The target is ferrous iron transport protein A, from Clostridia: MVTNTVFSKYNDTVYIRAKERTALEHKKSLAFLPVGEKARVLSVENEGNMKRRLQDLGVIRDTEIGCVLDSISGDIKVYMIRGAYIAIRKSDAEQILLK

The starting binder is a 123-residue nanobody: QVQLVETGGGLVQAGGSLRLSCVASGGTFIIFVMGWFRQAPGKERDFVAGIAWSNGKTYYQDSVKGRFTISRDNAKNTVYLQMNSLKPEDTAVYYCKAMKVDPDDHLRVDIVWGRGTLVTVSS

Structure prediction before any mutation:
């Protein structure tokens, strides 16, 4: 049994797909939604307290989110979510995937 | 806690000019937009001019375009309103407004208003 060969092919395939998914997630995350544009949430990958707080604010699958304002540093953006302005740091917004 | 302090209001004759200033101070904050609103007697508070903090893009009410100029000084957290060719219809209390975030309390966006400064334009 060539365990190393089988796991290497599987691991390489999974690694390549995860790397491609990461590039797509970077491109299709809330963090990179341009000011003035809108999108719908695909999933919220944040964990723990942050996920709970985002969900309480209505950040869930199919919610429409508009990007409204940027900060000078680009570290925080303001979004329009269900009629409210919500500020989300880039690191947190990167884990909110868009359709 | 953030406070907005306006200065520069006063009495001026029609055709004259005034320059308003609004300084944001107090605590730690990130500004996203600042602007000016005004409230004439018996009327609702109306938008006058605004400026986006990150890129300096400006917005004006149609009735003040060409006469009023909004500008900012990022280092001083200050917004200015240069008001030229003033008309009696510009008489109002002018309020500074800011949208800001405390970087230590993410998700919460705060809207802050100044106390206002009176501008009276006599004929």
């Amino acid at each position: 049994m060539v365990t190393n060969t089988v796991f290497s092919k599987y691991n390489d395939t999974v690694y390549i797909r995860a790397k491609e998914r990461t590039a797509l997630e970077h491109k299709k995350s809330l963090a990179f939604l341009p000011v003035g544009e809108k999108a719908r949430v695909l999933s919220v990958e944040n964990e723990g307290n942050m996920k709970r707080r985002l969900q309480d604010l209505g950040v869930i699958r199919d919610t429409e989110i508009g990007c409204v304002l940027d900060s000078i540093s680009g570290d925080i953006k303001v979004y329009m979510i269900r009629g409210a302005y919500i500020a989300i740091r880039k690191s947190d917004a990167e884990q909110i995937l868009l359709k | 806690q953030v406070q907005l302090v306006e200065t520069g209001g006063g009495l001026v004759q029609a055709g004259g000019s005034l320059r308003l200033s609004c300084v944001a101070s107090g605590g730690t904050f990130i500004i996203f937009v600042m602007g000016w609103f005004r409230q004439a007697p018996g009327k609702e508070r109306d938008f006058v001019a605004g400026i986006a903090w990150s890129n300096g893009k400006t917005y004006y009410q149609d009735s003040v375009k060409g006469r009023f100029t909004i500008s900012r000084d990022n280092a001083k957290n200050t917004v200015y309103l240069q008001m030229n060719s003033l008309k009696p219809e510009d008489t109002a209390v002018y309020y500074c407004k800011a949208m800001k975030v405390d970087p230590d309390d993410h998700l919460r966006v705060d809207i802050v208003w100044g106390r206002g400064t009176l501008v009276t334009v006599s004929s």

The site is built largely from the target's strands. In CDR1, binder F32 lies against target L69, D70, S71, I76, K77 and V78, with CDR2 alongside. In CDR3, binder M99 and V109 cover target V78 and Y85, while backbone hydrogen bonds link binder L107 to target A87 and binder P103 to target R89.

Numbering is sequential along each chain and follows no antibody scheme. All structures and binding outcomes here are computed rather than measured.

## Design 1

How does F32L+S54N compare with the running best, the starting nanobody?

Prediction: It falls far short. Binder F32 and S54 originally share target D70 and S71, but the variant has no reliable placement. Leucine may cover too little of the surface under the phenylalanine ring, though S54N could also contribute.

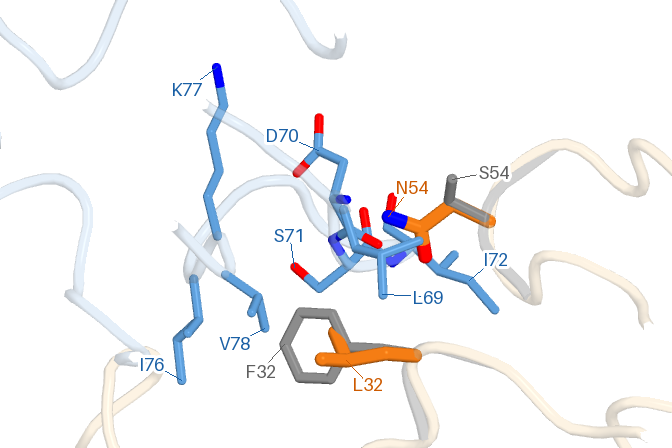
F32L+S54N laid onto the earlier pose, with old side chains in gray, new ones in orange and target residues, including L69, D70 and S71, in blue. In every panel, a dashed line is a polar contact in that particular model; the text goes by what most predictions agree on, which may be fewer bonds.

## Design 2

If F32L+V109S is made, does binding suffer?

Prediction: Yes, badly, and the binding position becomes uncertain. Binder V109 normally rests on target V78, Y85, I86 and A87. A small, polar serine seems a poor match for that greasy patch, but its effect is mixed with that of F32L.

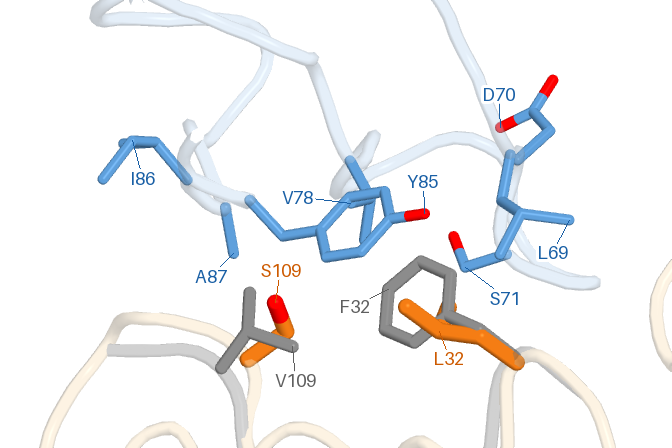
F32L+V109S overlaid on the earlier pose, near target L69, V78 and Y85.

## Design 3

Does S54Y+L107W damage the interface?

Prediction: No, binding likely holds about level. Binder Y54 meets target D70 and S71, as serine does. Binder W107 spreads beyond target R53 to M50, L54, L57 and I88, but loses the backbone hydrogen bond with A87. Gain and loss may cancel, and neither mutation is kept.

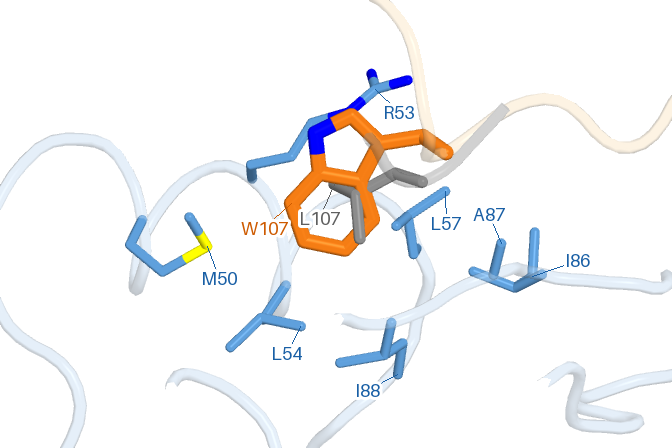
L107W among target M50, R53, L54, L57 and I88.

## Design 4

What does I30L+F32D+V33H do to affinity?

Prediction: Affinity drops sharply, with no dependable pose. Binder F32 and V33 both lean on target L69 in the running best, while I30 only grazes the target. Putting a charged aspartate and a polar histidine against a leucine is plausibly costly.

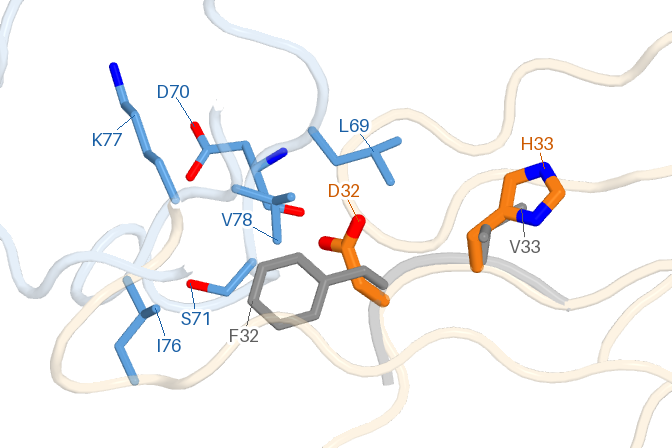
F32D+V33H overlaid on the earlier pose, near target L69, D70 and V78.

## Design 5

Is binding increased, decreased or unchanged by F32W+W53Y?

Prediction: Greatly decreased. Both positions stay aromatic, yet the model cannot place the binder with confidence. Tryptophan may be too bulky for the space binder F32 fills, or tyrosine may poorly replace binder W53 on target I72.

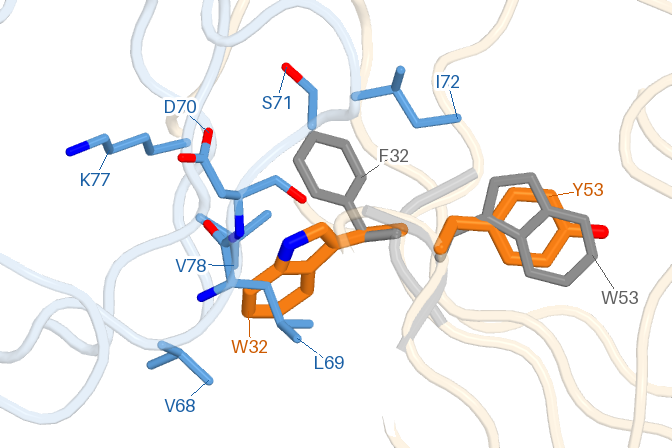
F32W+W53Y overlaid on the earlier pose, near target L69, S71 and I72.

## Design 6

How does I30S+V33I measure up to the running best?

Prediction: It does far worse, and its pose is unresolved. Beforehand, binder I30 merely brushes target S71 and I76, and binder V33 sits on target L69. These modest contacts do not explain so large a loss.

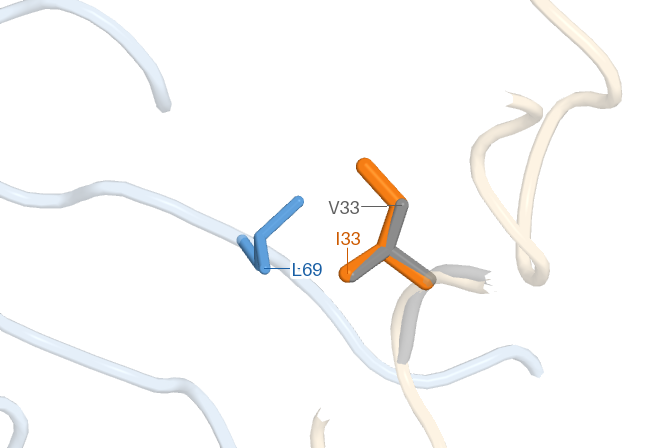
V33I overlaid on the earlier pose, beside target L69.

## Design 7

Would binding suffer with F32V+S54G?

Prediction: Yes, severely. Both mutations trim binder side chains that lie against target D70 and S71, and glycine may also loosen CDR2. Lost packing is a reasonable guess, but the new contacts are too uncertain to read.

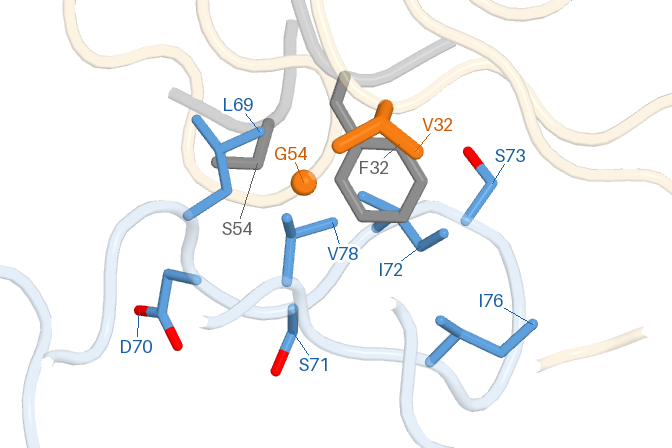
F32V+S54G with target L69, D70, S71 and I76.

## Design 8

Does L107I+V109N harm the interface?

Prediction: Yes, binding likely suffers greatly, and no clear pose emerges. Asparagine brings a polar amide to the hydrophobic patch under binder V109. Isoleucine branches close to the backbone and might disturb the way binder L107 meets target R53 and A87.

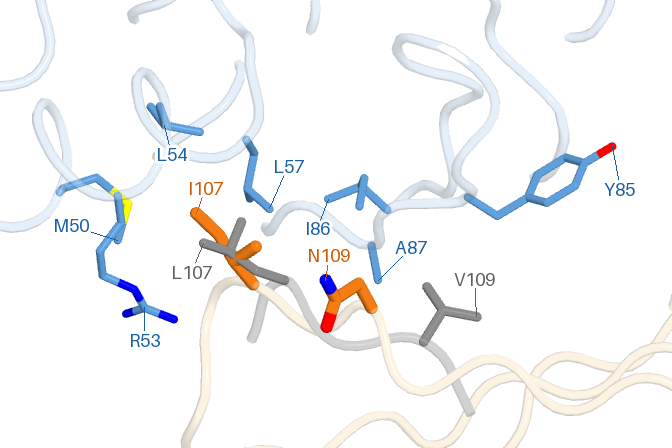
L107I+V109N with target R53, Y85, I86 and A87.

## Design 9

How does S54L+V101Y+H106F affect affinity?

Prediction: Affinity falls steeply. Binder V101 and H106 ordinarily skim the target around A87, and binder S54 lies by target D70. Larger, greasier side chains might crowd these spots, but without a trustworthy pose the cause stays open.

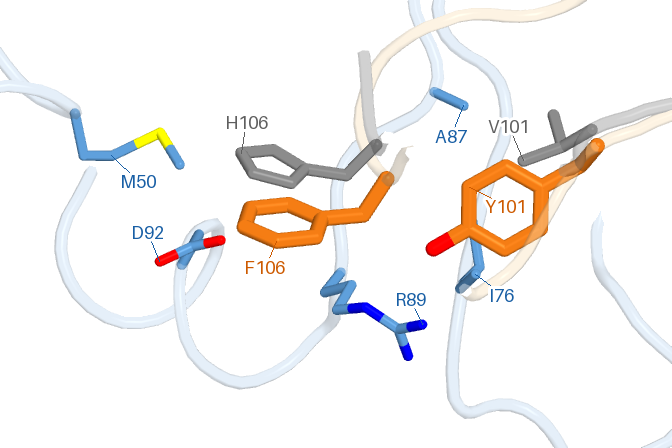
V101Y+H106F overlaid on the earlier pose, near target I76, A87, R89 and D92.

## Design 10

Does W53I+L107Y leave binding stronger, weaker or unchanged?

Prediction: Weaker, with the placement in doubt. Binder W53 gives up the broad ring that covers target I72, while binder position 107 gains a ring near target R53. Design 3 tolerates tryptophan there, so bulk at 107 alone is an unlikely explanation.

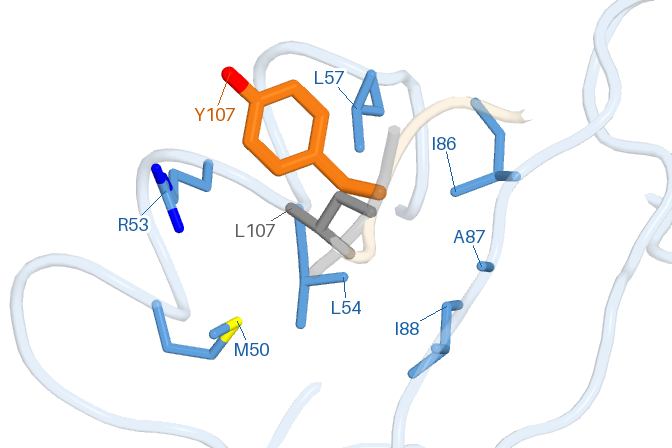
L107Y with target M50, R53, L57 and A87.

## Design 11

How does L107M+V109P compare with the running best?

Prediction: It outperforms it. Binder M107 keeps the contact with target R53 and the backbone hydrogen bond with A87, and adds M50, L57 and I86. Binder P109 holds on to target Y85 but loses valine's other contacts.

Flexible methionine seems to reach into the hydrophobic surface between helix and strand without pulling the backbone away, and proline may stiffen CDR3. Their effects cannot be separated, and both enter the running best.

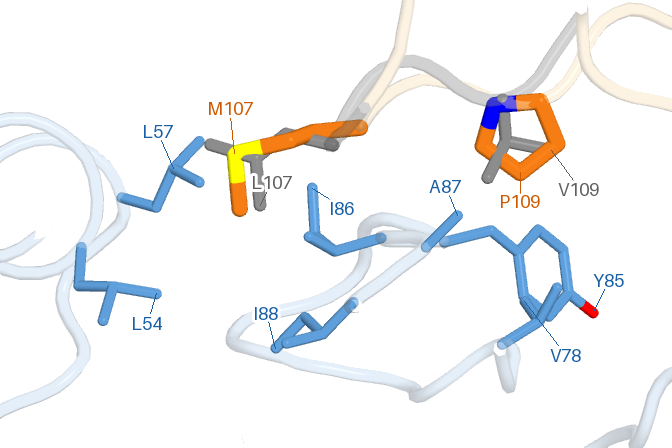
L107M+V109P with target L57, Y85, I86 and A87.

## Design 12

If F32Y+V101R is added, does binding suffer?

Prediction: Yes, heavily, and the pose loses definition. Tyrosine adds a hydroxyl to the closely surrounded binder F32 ring, while arginine puts a long, charged chain near target I76 and A87. Either could be hard to accommodate.

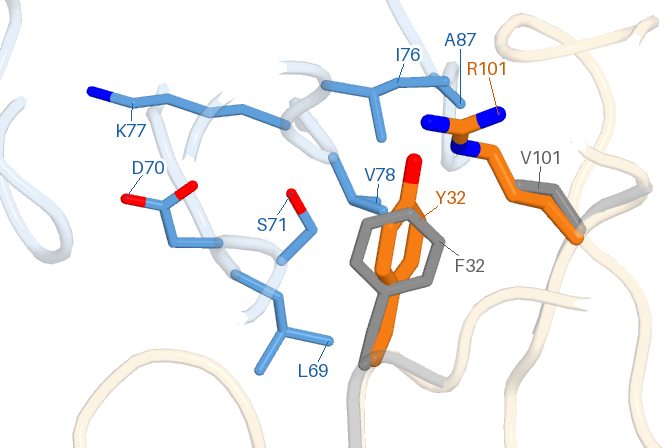
F32Y+V101R overlaid on the earlier pose, near target L69, I76 and A87.

## Design 13

Is the interface damaged by I30T+M99L+R108Q?

Prediction: Yes, binding likely suffers a great deal. Binder M99 lies on target V78 and Y85, whereas L99 only brushes target F7 and L69. Binder T30 loses isoleucine's packing on target I76, and binder Q108 loses a faint touch on target Y85.

The nanobody shifts, bringing its V33 and K97 onto target F7 and taking its S54 off target S71. Lost hydrophobic packing at positions 30 and 99 probably outweighs those gains.

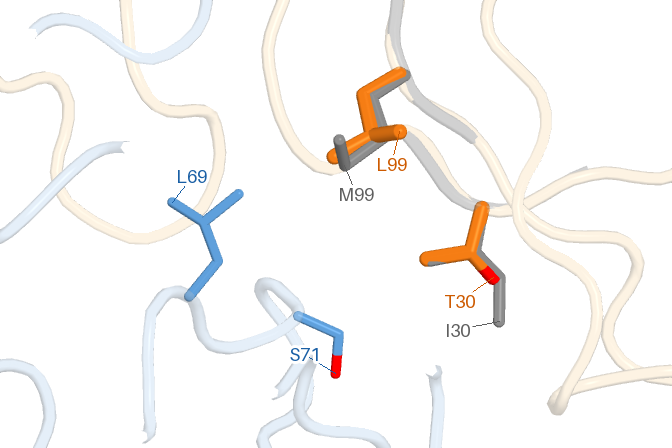
I30T+M99L near target L69 and S71, with the old binder laid onto the new pose.

## Design 14

What is the effect of F32L+P109T on affinity?

Prediction: Affinity decreases greatly, and no convincing complex results. The binder loses its F32 ring along with the proline resting on target Y85. Poorer packing and a more mobile CDR3 could both play a part.

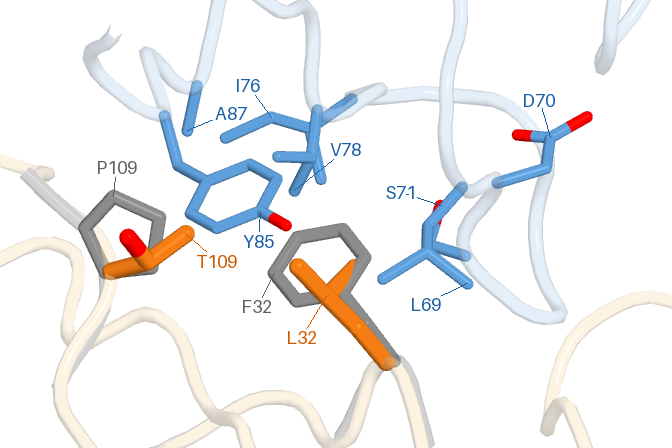
F32L+P109T overlaid on the earlier pose, near target L69, V78 and Y85.

## Design 15

With F32W+S54H, is binding increased, decreased or unchanged?

Prediction: Decreased by a wide margin, with no secure pose. Both binder side chains grow beside target D70 and S71. Design 3 tolerates a ring at position 54, so suspicion falls more on F32W.

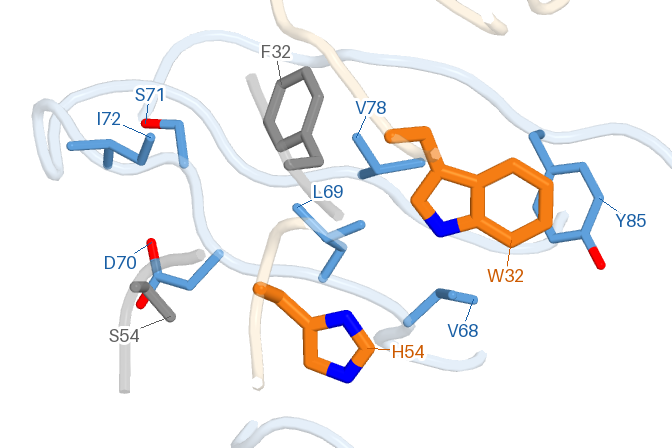
F32W+S54H with target L69, D70, S71 and V78.

## Design 16

Where does F32L+S54L+D104E stand against the running best?

Prediction: Far below it, and the binder's position is unclear. Binder D104 only just reaches target R89, and glutamate keeps its charge. The leucines replacing binder F32 and S54, next to target D70 and S71, are likelier causes.

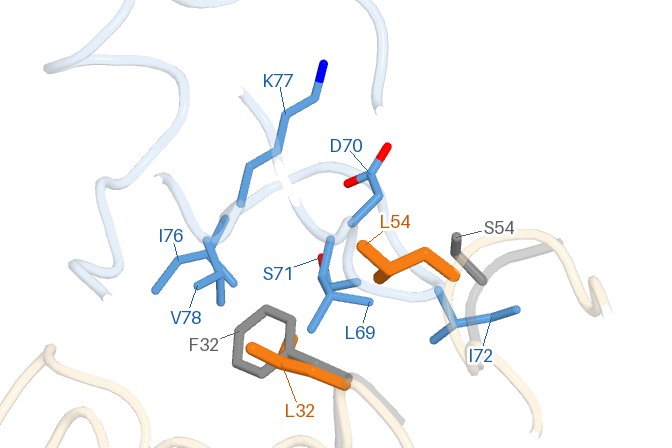
F32L+S54L overlaid on the earlier pose, near target L69, D70 and S71.

## Design 17

Would F32H+P103Q+P109K weaken binding?

Prediction: Yes, greatly, leaving no reliable contacts to inspect. Histidine makes binder position 32 more polar. Removing both prolines may also relax the loop that presents binder P103 to target R89 and binder P109 to target Y85.

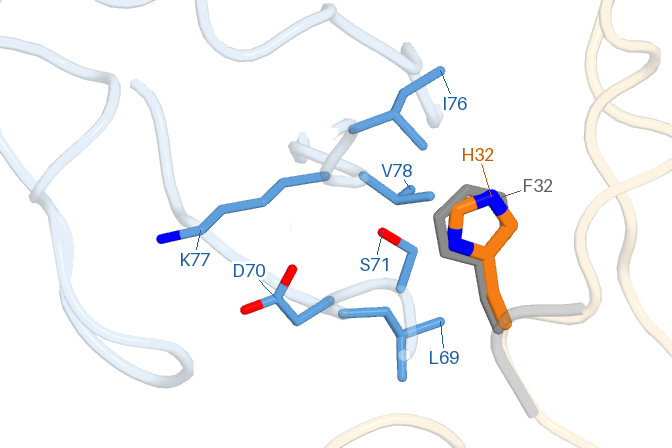
F32H overlaid on the earlier pose, near target L69, I76 and V78.

## Design 18

Does A52R+H106Y damage the interface?

Prediction: No, it likely benefits binding. Binder A52 has no lasting contact, but R52 reaches target V35 and L69 and forms a salt bridge with D70. Where binder H106 grazes the surface, Y106 lies against target I76, A87, I88 and R89 and hydrogen bonds to D92.

Each new side chain combines packing with a partner for an acidic group, which may explain the gain. The phenylalanine at 106 in design 9 lacks the hydroxyl for such a bond.

The pose also shifts. Binder V33 and F37 gain target F7 and V6, respectively, and binder S54 trades packing on target S71 for a hydrogen bond to D70. Binder F32 leaves target K77, and binder M107 leaves target L57. Both mutations join the running best.

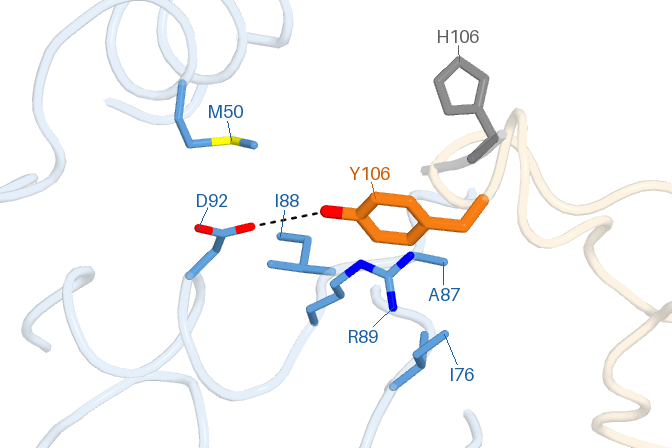
H106Y near target A87, I88, R89 and D92, with the old binder laid onto the new pose.

## Design 19

What does V33I+K100V+I111Q do to affinity?

Prediction: Affinity increases. Binder I33 keeps target F7 and L69 and exchanges V6 for Y10, a hydrophobic setting that may suit the larger side chain. Binder position 100 makes no consistent contact before or after, and position 111 moves from grazing target N4 to grazing F7 and Y85.

All three mutations are kept, and none can take sole credit. V33I also appears in design 6, so that loss may reflect I30S or the earlier pose.

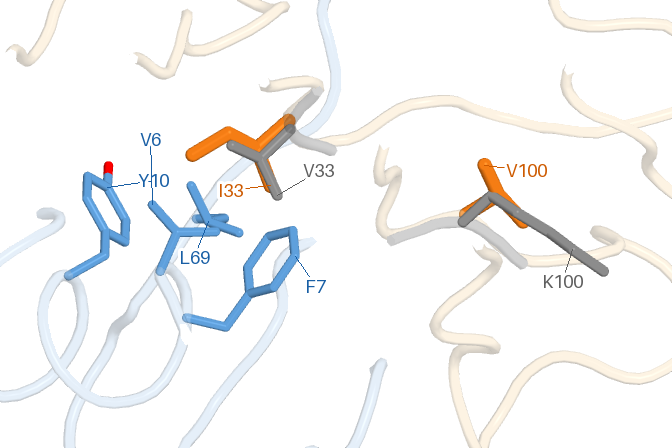
V33I+K100V with target V6, F7, Y10 and L69.

## The overall best

Design 19 is the overall best, with a confidently modelled interface and far better predicted binding than the start. It carries V33I+A52R+K100V+H106Y+L107M+V109P+I111Q.

Its sequence is: QVQLVETGGGLVQAGGSLRLSCVASGGTFIIFIMGWFRQAPGKERDFVAGIRWSNGKTYYQDSVKGRFTISRDNAKNTVYLQMNSLKPEDTAVYYCKAMVVDPDDYMRPDQVWGRGTLVTVSS

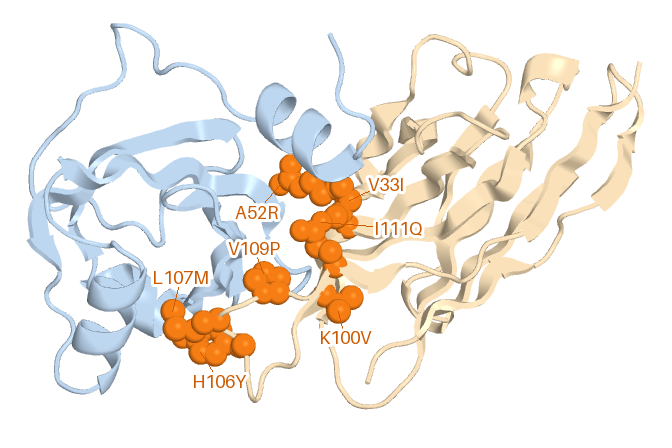
The final complex, with the target in pale blue, the binder in pale orange and side chains that differ from the start as orange spheres.

## What this target wants

The predictions favor a hydrophobic center, with binder F32 over target L69, I76 and V78, and binder M99 and P109 over target V78 and Y85. Methionine at binder position 107 reaches target M50 and R53 while preserving the backbone hydrogen bond with A87, and binder P103 supplies another to target R89.

Around that center, they favor partners for the target's acidic residues: binder R52 and S54 for target D70, and binder Y106 for target D92. The target's N-terminal helix offers further packing at V6, F7 and Y10, met by binder I33, F37, F47, Y59, K97 and M99.

The predictions argue most consistently against replacing binder F32, since every design that does so fares far worse, whether the substitute is smaller, larger or more polar. They also disfavor designs with polar side chains at binder position 109, or with changes to I30, W53 or M99. Every mutation comes with others, so these preferences remain inferences from combinations.